The target is a DUF4259 domain-containing protein from Oxalobacteraceae, a member of a family named for a domain of unknown function. The binder is a minibinder of 93 residues, built from helices. All structures and binding outcomes described here were computed from models, and none has been tested in the laboratory.

Target sequence: MRKPIILLALLFFSKLTWAGAWGANAFENDDALDWLSVCTKVQGSDAVSDALNAVLKSEFVEVDVGAAGIAAAEIVAAKRGQPSSELPEDARTCIARLHKVESLAARARTVVQKVMNPKTSELAAEWANNGSKAWQASLADLAKRLAR

Starting binder sequence: SEVERLVLQLARLAGNNTIEAAGEQKRIVVALGRIYEGQNKKIDRLTREVKKLFDKVLQYRSEGKPERVKRAIASIQNRAAQFVAAIAAFEAQ

Modelled complex:
């Protein structure tokens, strides 16, 4: 039996929009831009591999980890000649420094699938609550580009 | 009860977009998170997320990035709403 005051308290929470992002594309959120800043300043291969591995190690992918993983996957796709049209200028530095891209492409595809799944990703669960069509289309496109 | 008191305090902060309110929301989420620690994975995850988001509020403020501060505060409020809902669902079991 639910406690009455907990149920009453939910009435004070108006429906809140998801924040931290201003669009559905991989770099249109603060977590991805924070990660990109790290990638730009350190050896790019390590930052990309680290972001992908952080997703793969997660039992349930938290929003910041998922956003960084998708950003890293976009860098991999771009290095393979399949860039998003929405890449920020700073991404070019990360792309130029990236090595061993073949070993990362399969890993990046697995990361995208894990982040897209609301059973394994908080980011997917958040987008499902707030209208996910553009976001799902963006990730499906990324997955296709990673498979080419 | 202590849970009911803390939940009501958290709900009263909804819509207050100041850094001070975000800090109070984080403190309340942490306190409730300790009460439920290890009892529900979603409550534990949301506790961690709110803690990280408040660290981002402070980071973005120190970097002079007010739009990112605003977005991080809004994210804390969204997570706080989900956190109360998760407690309600757990208590209904």
């Amino acid at each position: 039996m639910r406690k009455p005051i907990i149920l009453l308290a939910l009435l004070f929470f108006s429906k809140l929009t998801w924040a931290g992002a201003w669009g559905a594309n991989a770099f249109e959120n603060d977590d991805a831009l924070d990660w990109l800043s790290v990638c730009t300043k350190v050896q790019g291969s390590d930052a990309v591999s680290d972001a992908l591995n952080a997703v793969l190690k997660s039992e349930f992918v938290e929003v910041d980890v998922g956003a960084a993983g998708i950003a890293a996957a976009e860098i991999v796709a771009a290095k393979r000649g399949q860039p998003s049209s929405e890449l920020p200028e700073d991404a070019r530095t990360c792309i130029a420094r990236l090595h061993k891209v073949e070993s990362l492409a399969a890993r990046a595809r697995t990361v995208v699938q894990k982040v897209m799944n609301p059973k394994t990703s908080e980011l997917a669960a958040e987008w499902a609550n707030n209208g996910s069509k553009a976001w799902q289309a963006s990730l499906a496109d990324l997955a296709k580009r990673l498979a080419r | 009860s202590e849970v009911e008191r803390l939940v009501l305090q958290l709900a009263r902060l909804a819509g207050n977009n100041t850094i001070e309110a975000a800090g109070e929301q984080k403190r309340i989420v942490v306190a409730l998170g300790r009460i439920y620690e290890g009892q529900n994975k979603k409550i534990d995850r949301l506790t961690r997320e709110v803690k990280k988001l408040f660290d981002k509020v402070l980071q973005y403020r120190s970097e002079g990035k007010p739009e990112r501060v605003k977005r991080a505060i809004a994210s804390i409020q969204n997570r706080a709403a989900q956190f109360v809902a998760a407690i309600a669902a757990f208590e209904a079991q």

The site had two characters. One part was greasy: the target's N-terminal helix and the loop after it offered Ile5, Ile6, Leu7, Ala9, Leu10, Phe12 and Phe13. The other was strongly acidic, with Asp30, Asp31, Asp34, Glu59, Glu62, Asp64, Glu122 and Glu126. In the starting design, the binder's helix 1 and the later part of helix 4 lay against the greasy surface, while helix 3 and the early part of helix 4 brought lysines and arginines to the acids. Each design below was compared with the best design so far, and its swaps were kept only if predicted affinity increased.

## Lys56 to Asn with Ala80 to Val

Two binder positions changed together. Lys56, on helix 3, formed a salt bridge with the target's Asp34. Ala80, on helix 4, packed against the target's Phe13. Asparagine is polar but uncharged; valine is a slightly larger nonpolar residue than alanine.

Predicted affinity decreased sharply, and the best design so far stayed as it was. The model gave no trustworthy placement for this binder, so its new contacts cannot be read. Losing the positive charge opposite Asp34 may have contributed, but the two swaps were not separated.

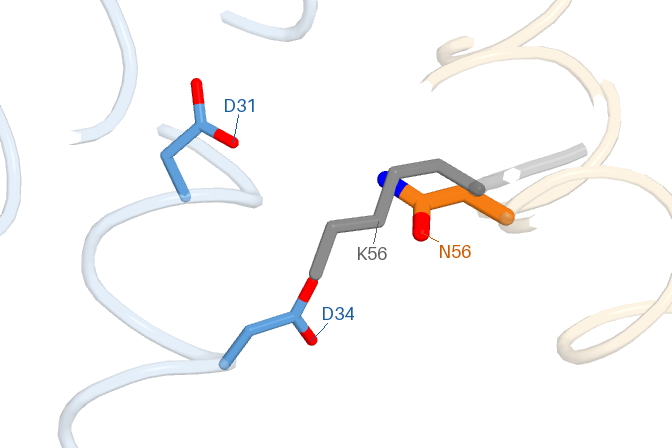
Close-up of Lys56 to Asn near the target's Asp31 and Asp34, with the old side chain in gray, the new one in orange and the target's residues in blue. Here and below, any dashes link polar atoms that lie close in one sampled model; the description keeps to bonds found in a majority of the models.

## Arg48 to Tyr with Ala92 to Leu

Arg48, on helix 3, made a salt bridge with the target's Glu62. Ala92, near the end of helix 4, only brushed the target's Met1. The swaps put an aromatic side chain at the first position and a larger nonpolar one at the second.

Predicted affinity decreased, so neither swap was carried forward. Tyr48 still lay against Glu62, but without a salt bridge, and Leu92 packed against the target's Lys3. Nearby, the binder's Glu4 shifted from Lys3 to Arg2 and hydrogen-bonded to that residue's backbone, while the backbone of the binder's Glu91 hydrogen-bonded to Lys3. Lys41 lost its salt bridge with the target's Glu59. The likeliest reason is that the new contacts did not make up for lost charge pairing, though the pair leaves each swap's share unknown.

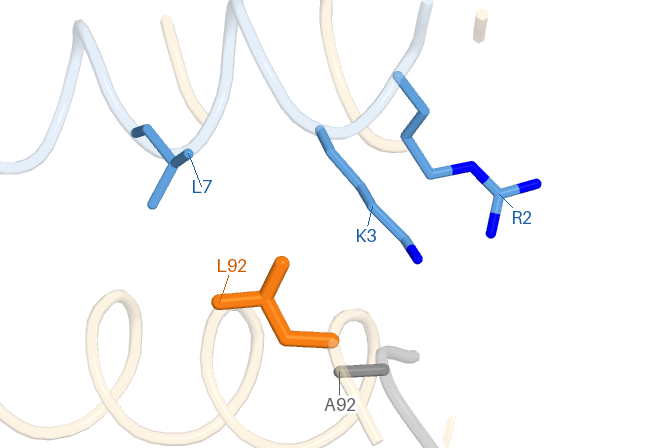
Close-up of Ala92 to Leu, with the target's Arg2, Lys3 and Leu7.

## Ala85 to Leu

Ala85 sat on helix 4, facing the greasy part of the site, where it made only slight contact with the target's Leu10. Leucine extended the nonpolar side chain at this position.

Predicted affinity was essentially unchanged, and the best design so far was kept. Leu85 did pack more fully against Leu10, a reasonable match of nonpolar with nonpolar. The contacts do not explain why this brought no gain.

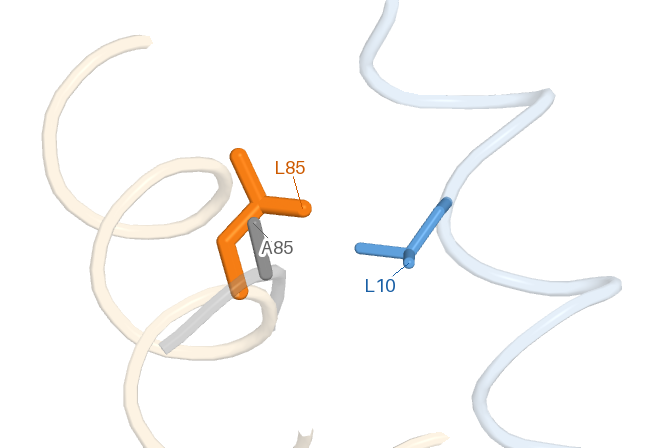
Close-up of Ala85 to Leu beside the target's Leu10.

## Val7 to Ile

Val7, on helix 1, lightly touched the target's Ile6 and Ala9. Isoleucine kept the position nonpolar and added a little bulk.

Predicted affinity held about level, so Val7 remained. Ile7 touched Ile5 and Leu8 instead, again only lightly. Around it, the binder's Ala88 gained packing on Ile6, while Glu4 lost its contact with Lys3, Ala11 its contact with Ala9, and Ala80 its contact with Phe13. These gains and losses may roughly have cancelled.

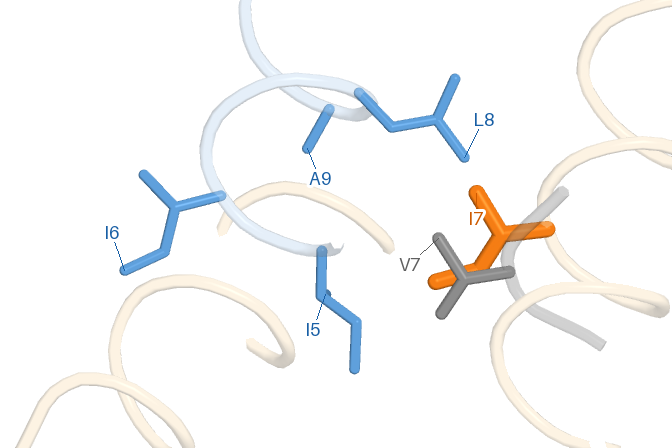
Close-up of Val7 to Ile, with the target's Ile5, Ile6, Leu8 and Ala9.

## Gln77 to Tyr with Ala80 to His

Both positions lay on helix 4. Gln77 packed against the target's Leu16, and Ala80 against Phe13. The swaps introduced two ring-bearing side chains, tyrosine and histidine.

Predicted affinity was about the same as before, and neither swap was retained. Tyr77 had no steady contact with the target, whereas His80 still packed against Phe13. Glu4 moved from Lys3 to Met1, and the binder's Ala14 lost its contact with Phe13. Keeping the aromatic contact at position 80 may have helped offset the losses, but the paired swaps cannot settle that.

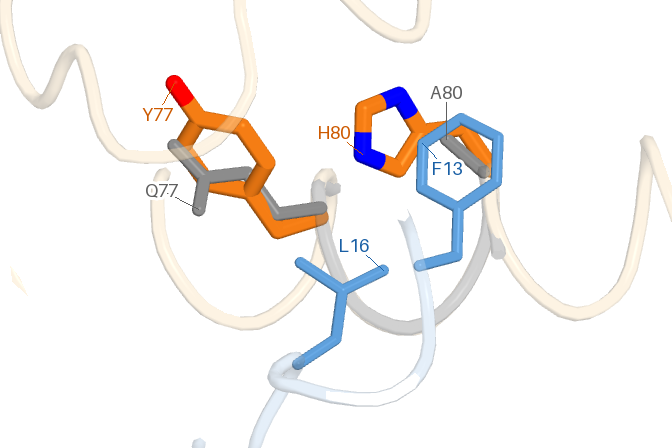
Close-up of Gln77 to Tyr and Ala80 to His, with the target's Phe13 and Leu16.

## Glu4 to Ile with Arg71 to Ala

Glu4, on helix 1, packed against the target's Lys3 and Ile5. Arg71, on helix 4, did two jobs: it packed against Gly20 and Trp22 and formed a salt bridge with Asp30. Isoleucine removed a negative charge, and alanine removed a long, positively charged side chain.

Predicted affinity decreased sharply, leaving the best design so far in place. No dependable arrangement of the complex emerged, so there are no new contacts to compare. Loss of Arg71's charge and reach is a plausible cause, but Glu4 changed too.

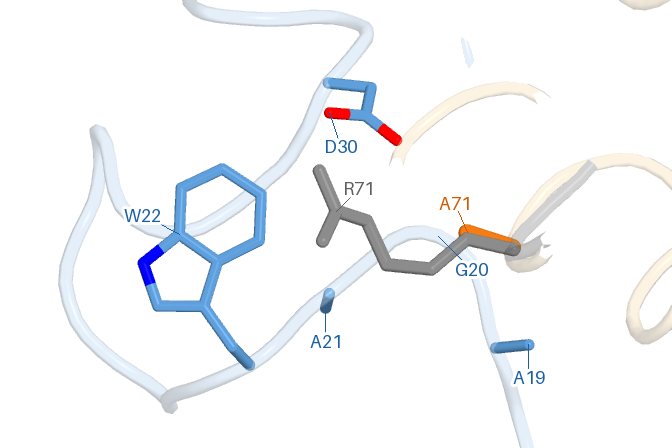
Close-up of Arg71 to Ala, laid onto the earlier design's pose, with the target's Ala19, Gly20, Ala21, Trp22 and Asp30.

## Arg68 to Thr with Arg71 to His

These two arginines were neighbors along helix 4. Arg68 packed against the target's Asp30 and Leu33 and formed salt bridges with Asp30 and Asp34. Arg71 packed against Gly20 and Trp22 and paired with Asp30. Threonine is short and uncharged; histidine is shorter than arginine and often neutral.

Predicted affinity decreased by a large margin, and both arginines stayed. Again the modeled position was too uncertain to read contacts from. Weakening two positive charges beside an acidic patch is a likely reason, although the design does not show which arginine mattered more.

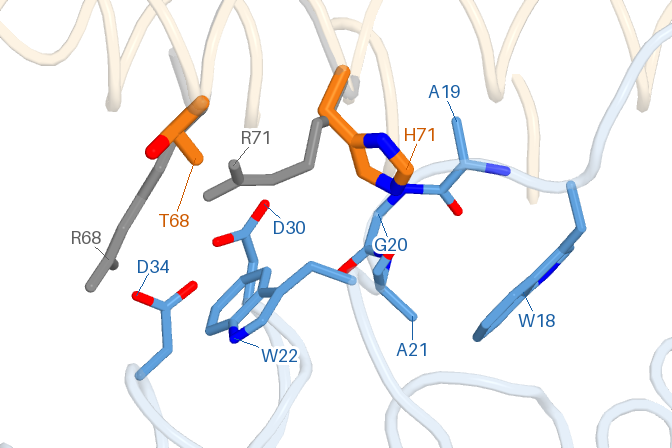
Close-up of Arg68 to Thr and Arg71 to His, laid onto the earlier design's pose, with the target's Trp18, Ala19, Gly20, Ala21, Trp22, Asp30 and Asp34.

## Lys56 to Tyr with Asn78 to Leu

Lys56 held its salt bridge with the target's Asp34. Asn78, on helix 4, grazed Leu16, Thr17, Trp18 and Glu126. Here the charged residue became aromatic and the polar one became nonpolar.

Predicted affinity decreased sharply, and the swaps were dropped. The model could not place this binder reliably, so the fate of either contact is unknown. As with the earlier asparagine at position 56, the lysine's charge was gone, which may have mattered; both tests, however, included a second swap.

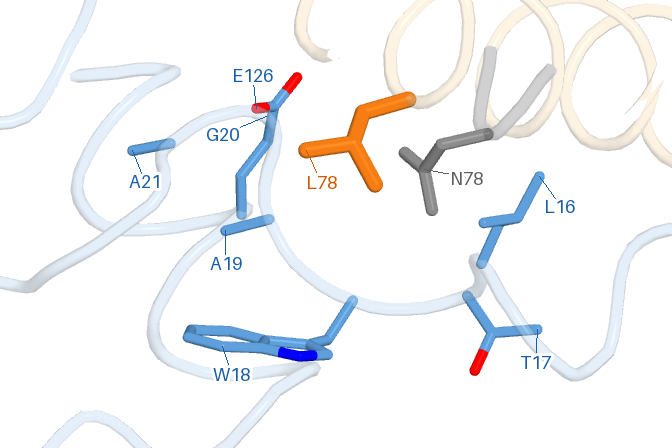
Close-up of Asn78 to Leu, with the target's Leu16, Thr17, Trp18, Ala19, Gly20, Ala21 and Glu126.

## Arg48 to Phe

This design tested position 48 alone. Arg48 made a salt bridge with the target's Glu62, and phenylalanine replaced its charge with a nonpolar ring.

Predicted affinity decreased, so Arg48 was kept. Phe48 packed against Glu62 but could not pair with its charge. The binder's Glu49 was also no longer close to Glu62, which removed a contact between like charges, yet the design still fared worse. The simplest inference is that Glu62 favors a positive partner over a greasy one.

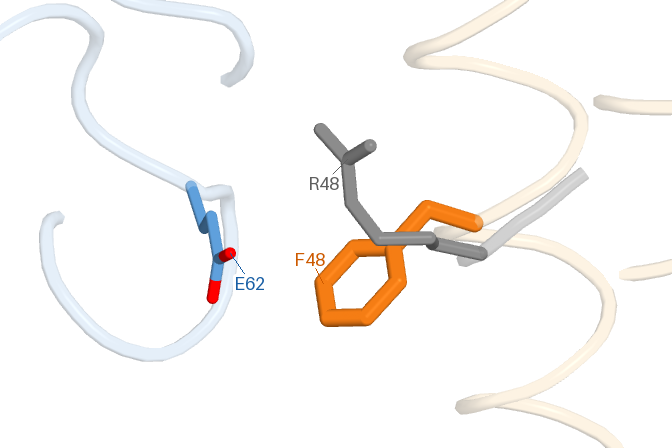
Close-up of Arg48 to Phe beside the target's Glu62.

## Gln9 to Glu with Ala80 to Leu

Gln9, on helix 1, had no steady contact with the target. Ala80, on helix 4, packed against Phe13. Glutamate added a negative charge at the first position, and leucine added nonpolar bulk at the second.

Predicted affinity increased, and both swaps were carried forward in a new best design so far. Glu9 still made no steady contact, while Leu80 kept packing against Phe13. Elsewhere on helix 4, Asn78 gained a hydrogen bond to Glu126, and Arg79 gained a salt bridge with Glu122. A larger nonpolar surface against an aromatic ring offers a sensible reason, but the contribution of Leu80 was not isolated from that of Glu9.

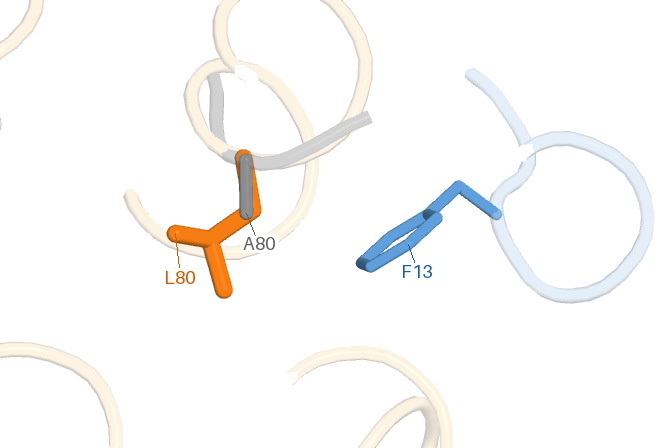
Close-up of Ala80 to Leu against the target's Phe13.

## Ser75 to Ile with Val84 to Leu

In the updated design, Ser75 on helix 4 hydrogen-bonded to the backbone of the target's Ala19 and Gly20. Val84, farther along the same helix, packed against Leu10 and Phe13. Both swaps brought in larger nonpolar side chains.

Predicted affinity barely moved, and the best design so far remained unchanged. Ile75 packed against Ala19 and Gly20, and Leu84 added Ala9 to its existing contacts. The binder's Val3, Val7 and Ala88 also gained packing on Arg2, Ile5 and Ile6, respectively. Against that, Ser75's hydrogen bonds were gone, as were Asn78's bond to Glu126 and Arg45's packing on Glu62. Extra greasy contact may simply have traded against lost polar contact.

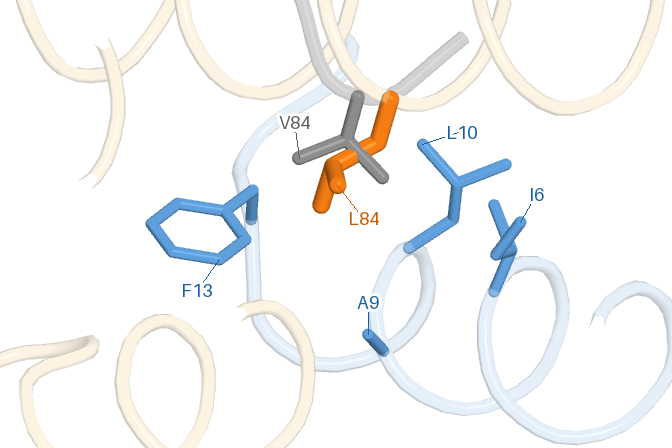
Close-up of Val84 to Leu, with the target's Ile6, Ala9, Leu10 and Phe13.

## Lys52 to Asn with Arg79 to His

Lys52, on helix 3, formed salt bridges with the target's Glu62 and Asp64. Arg79, on helix 4, did the same with Glu122 and Glu126. Both swaps shortened the side chain and weakened or removed its positive charge.

Predicted affinity decreased, and neither swap was kept. Asn52 made no steady contact, and His79 only skimmed Glu122. The loss of charge pairing at both positions is the likely reason, with the balance between them unresolved.

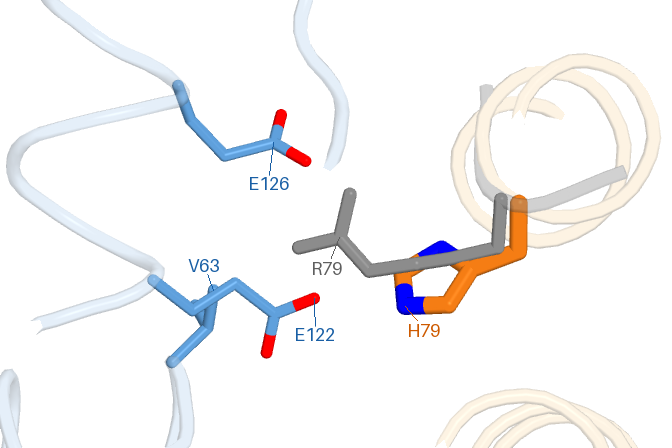
Close-up of Arg79 to His, with the target's Val63, Glu122 and Glu126.

## Lys52 to Glu

Position 52 changed alone this time. Lysine's salt bridges with Glu62 and Asp64 were at stake, and glutamate reversed the charge that faced them.

Predicted affinity decreased sharply, so Lys52 stayed. The model offered no reliable pose, and new contacts cannot be described. Repulsion between the new negative charge and the target's acids is the probable cause.

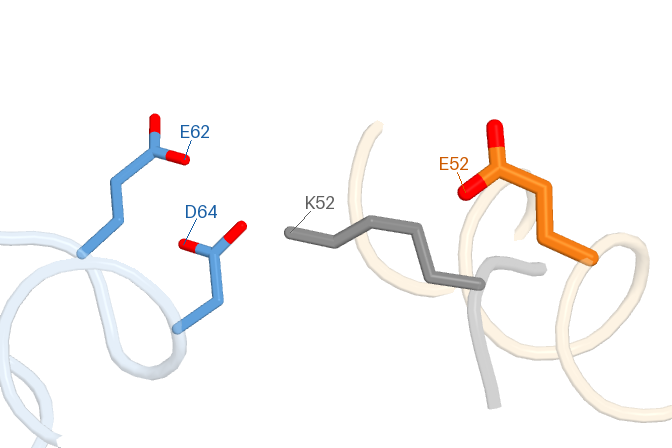
Close-up of Lys52 to Glu near the target's Glu62 and Asp64.

## Ser75 to Lys

Ser75 hydrogen-bonded to the backbone of the target's Ala19 and Gly20. Lysine replaced this short polar side chain with a long, positively charged one.

Predicted affinity increased, and Lys75 joined Glu9 and Leu80 in the best design so far. The new side chain packed against Gly20 and formed a salt bridge with Asp31. Asn78 lost its hydrogen bond to Glu126, but the design still came out ahead. Because this was a single swap, the gain can be assigned to it, and the new pairing with Asp31 is the likely source.

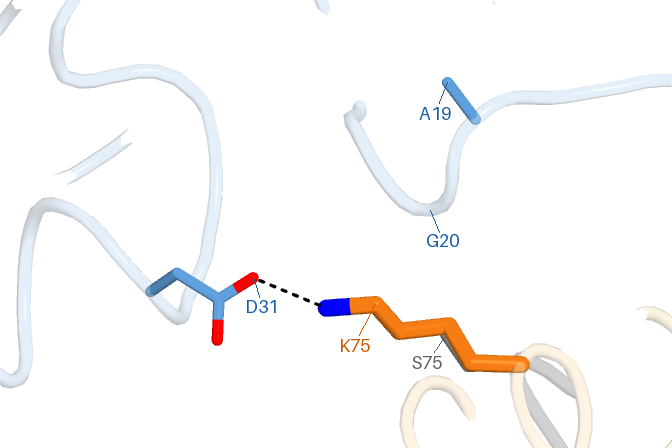
Close-up of Ser75 to Lys, with the target's Ala19, Gly20 and Asp31.

## Lys41 to Arg with Tyr60 to Gly

Lys41, on helix 3, formed a salt bridge with the target's Glu59. Tyr60, on the same helix, both packed against and hydrogen-bonded to Asp34. Arginine preserved the positive charge at position 41, whereas glycine removed the whole side chain at position 60.

Predicted affinity decreased sharply, and both original residues stayed. Arg41 kept the salt bridge with Glu59, but Gly60 had no steady contact. Lys56 gained a salt bridge with Asp31, while Ala14 lost packing on Phe12 and Arg45 on Glu62. The missing tyrosine is the more likely cause, since position 41 kept its partner, but the swaps were not tested apart.

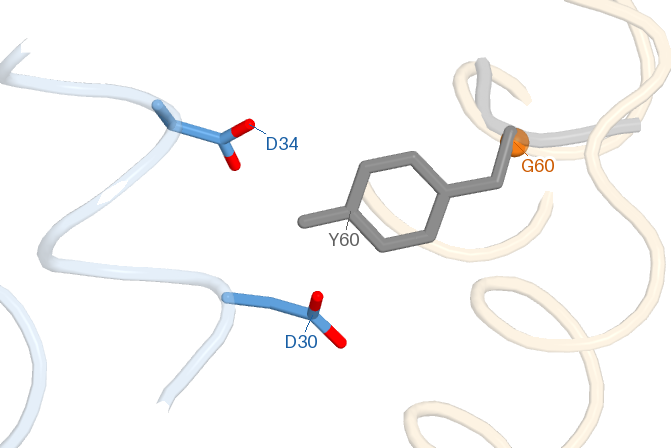
Close-up of Tyr60 to Gly, with the target's Asp30 and Asp34.

## Arg45 to Gln

Arg45, on helix 3, packed against the target's Phe60 and Glu62 and formed a salt bridge with Glu122. Glutamine kept a polar side chain but gave up the charge.

Predicted affinity decreased, and Arg45 was retained. Gln45 still packed against Phe60, but the contacts with Glu62 and Glu122 were gone. Losing the positive charge between two acids probably explains the drop.

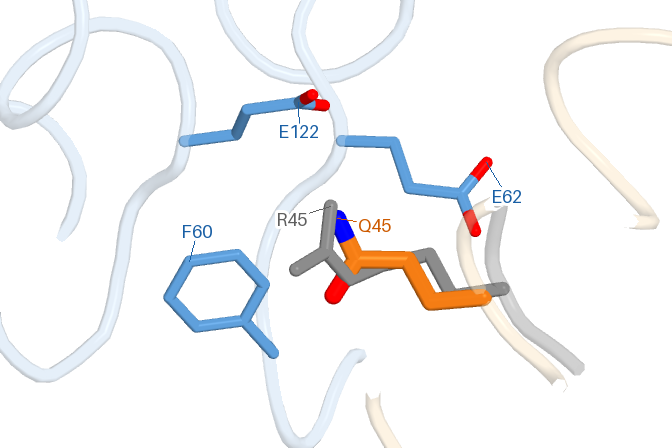
Close-up of Arg45 to Gln, with the target's Phe60, Glu62 and Glu122.

## The best design overall

The best design overall carried Gln9 to Glu, Ala80 to Leu and Ser75 to Lys. Its predicted affinity was far higher than that of the starting design.

Final binder sequence: SEVERLVLELARLAGNNTIEAAGEQKRIVVALGRIYEGQNKKIDRLTREVKKLFDKVLQYRSEGKPERVKRAIAKIQNRLAQFVAAIAAFEAQ

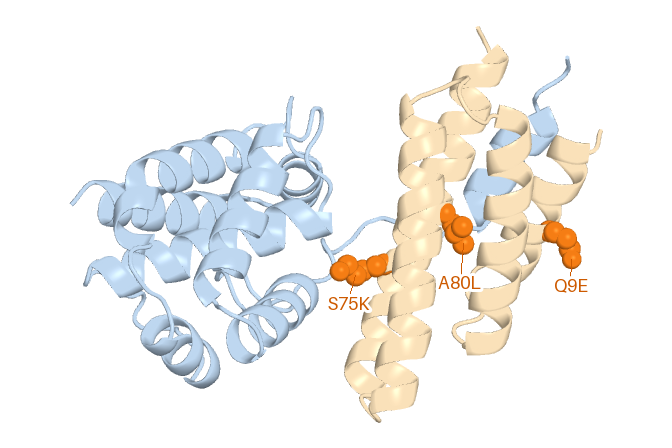
The whole final complex, with the target in pale blue, the binder in pale orange and the side chains that differ from the start as orange spheres.

## What this target wants from a binder

The predictions favored positive side chains facing the target's acids. The clearest evidence came from single swaps: Arg45 and Arg48 were better than the uncharged residues tried there, Lys52 was far better than glutamate, and Lys75 improved on serine by reaching Asp31. Lys56, Arg68, Arg71 and Arg79 fit the same pattern, but each was tested only alongside another swap. Tyr60 also appeared worth keeping for its contacts with Asp34, with the same caution.

Against Leu10, Phe12 and Phe13, the predictions favored nonpolar side chains on helices 1 and 4. Leu80 was part of an improved design, though its own effect was not isolated. More bulk was not a reliable gain: leucine at position 85 and isoleucine at position 7 each left predicted affinity about level.

The main things to avoid were negative charge facing Glu62 and Asp64, and uncharged replacements for the arginines near Glu62 and Glu122. A new contact was not enough by itself; it had to suit the target's chemistry and outweigh whatever it replaced.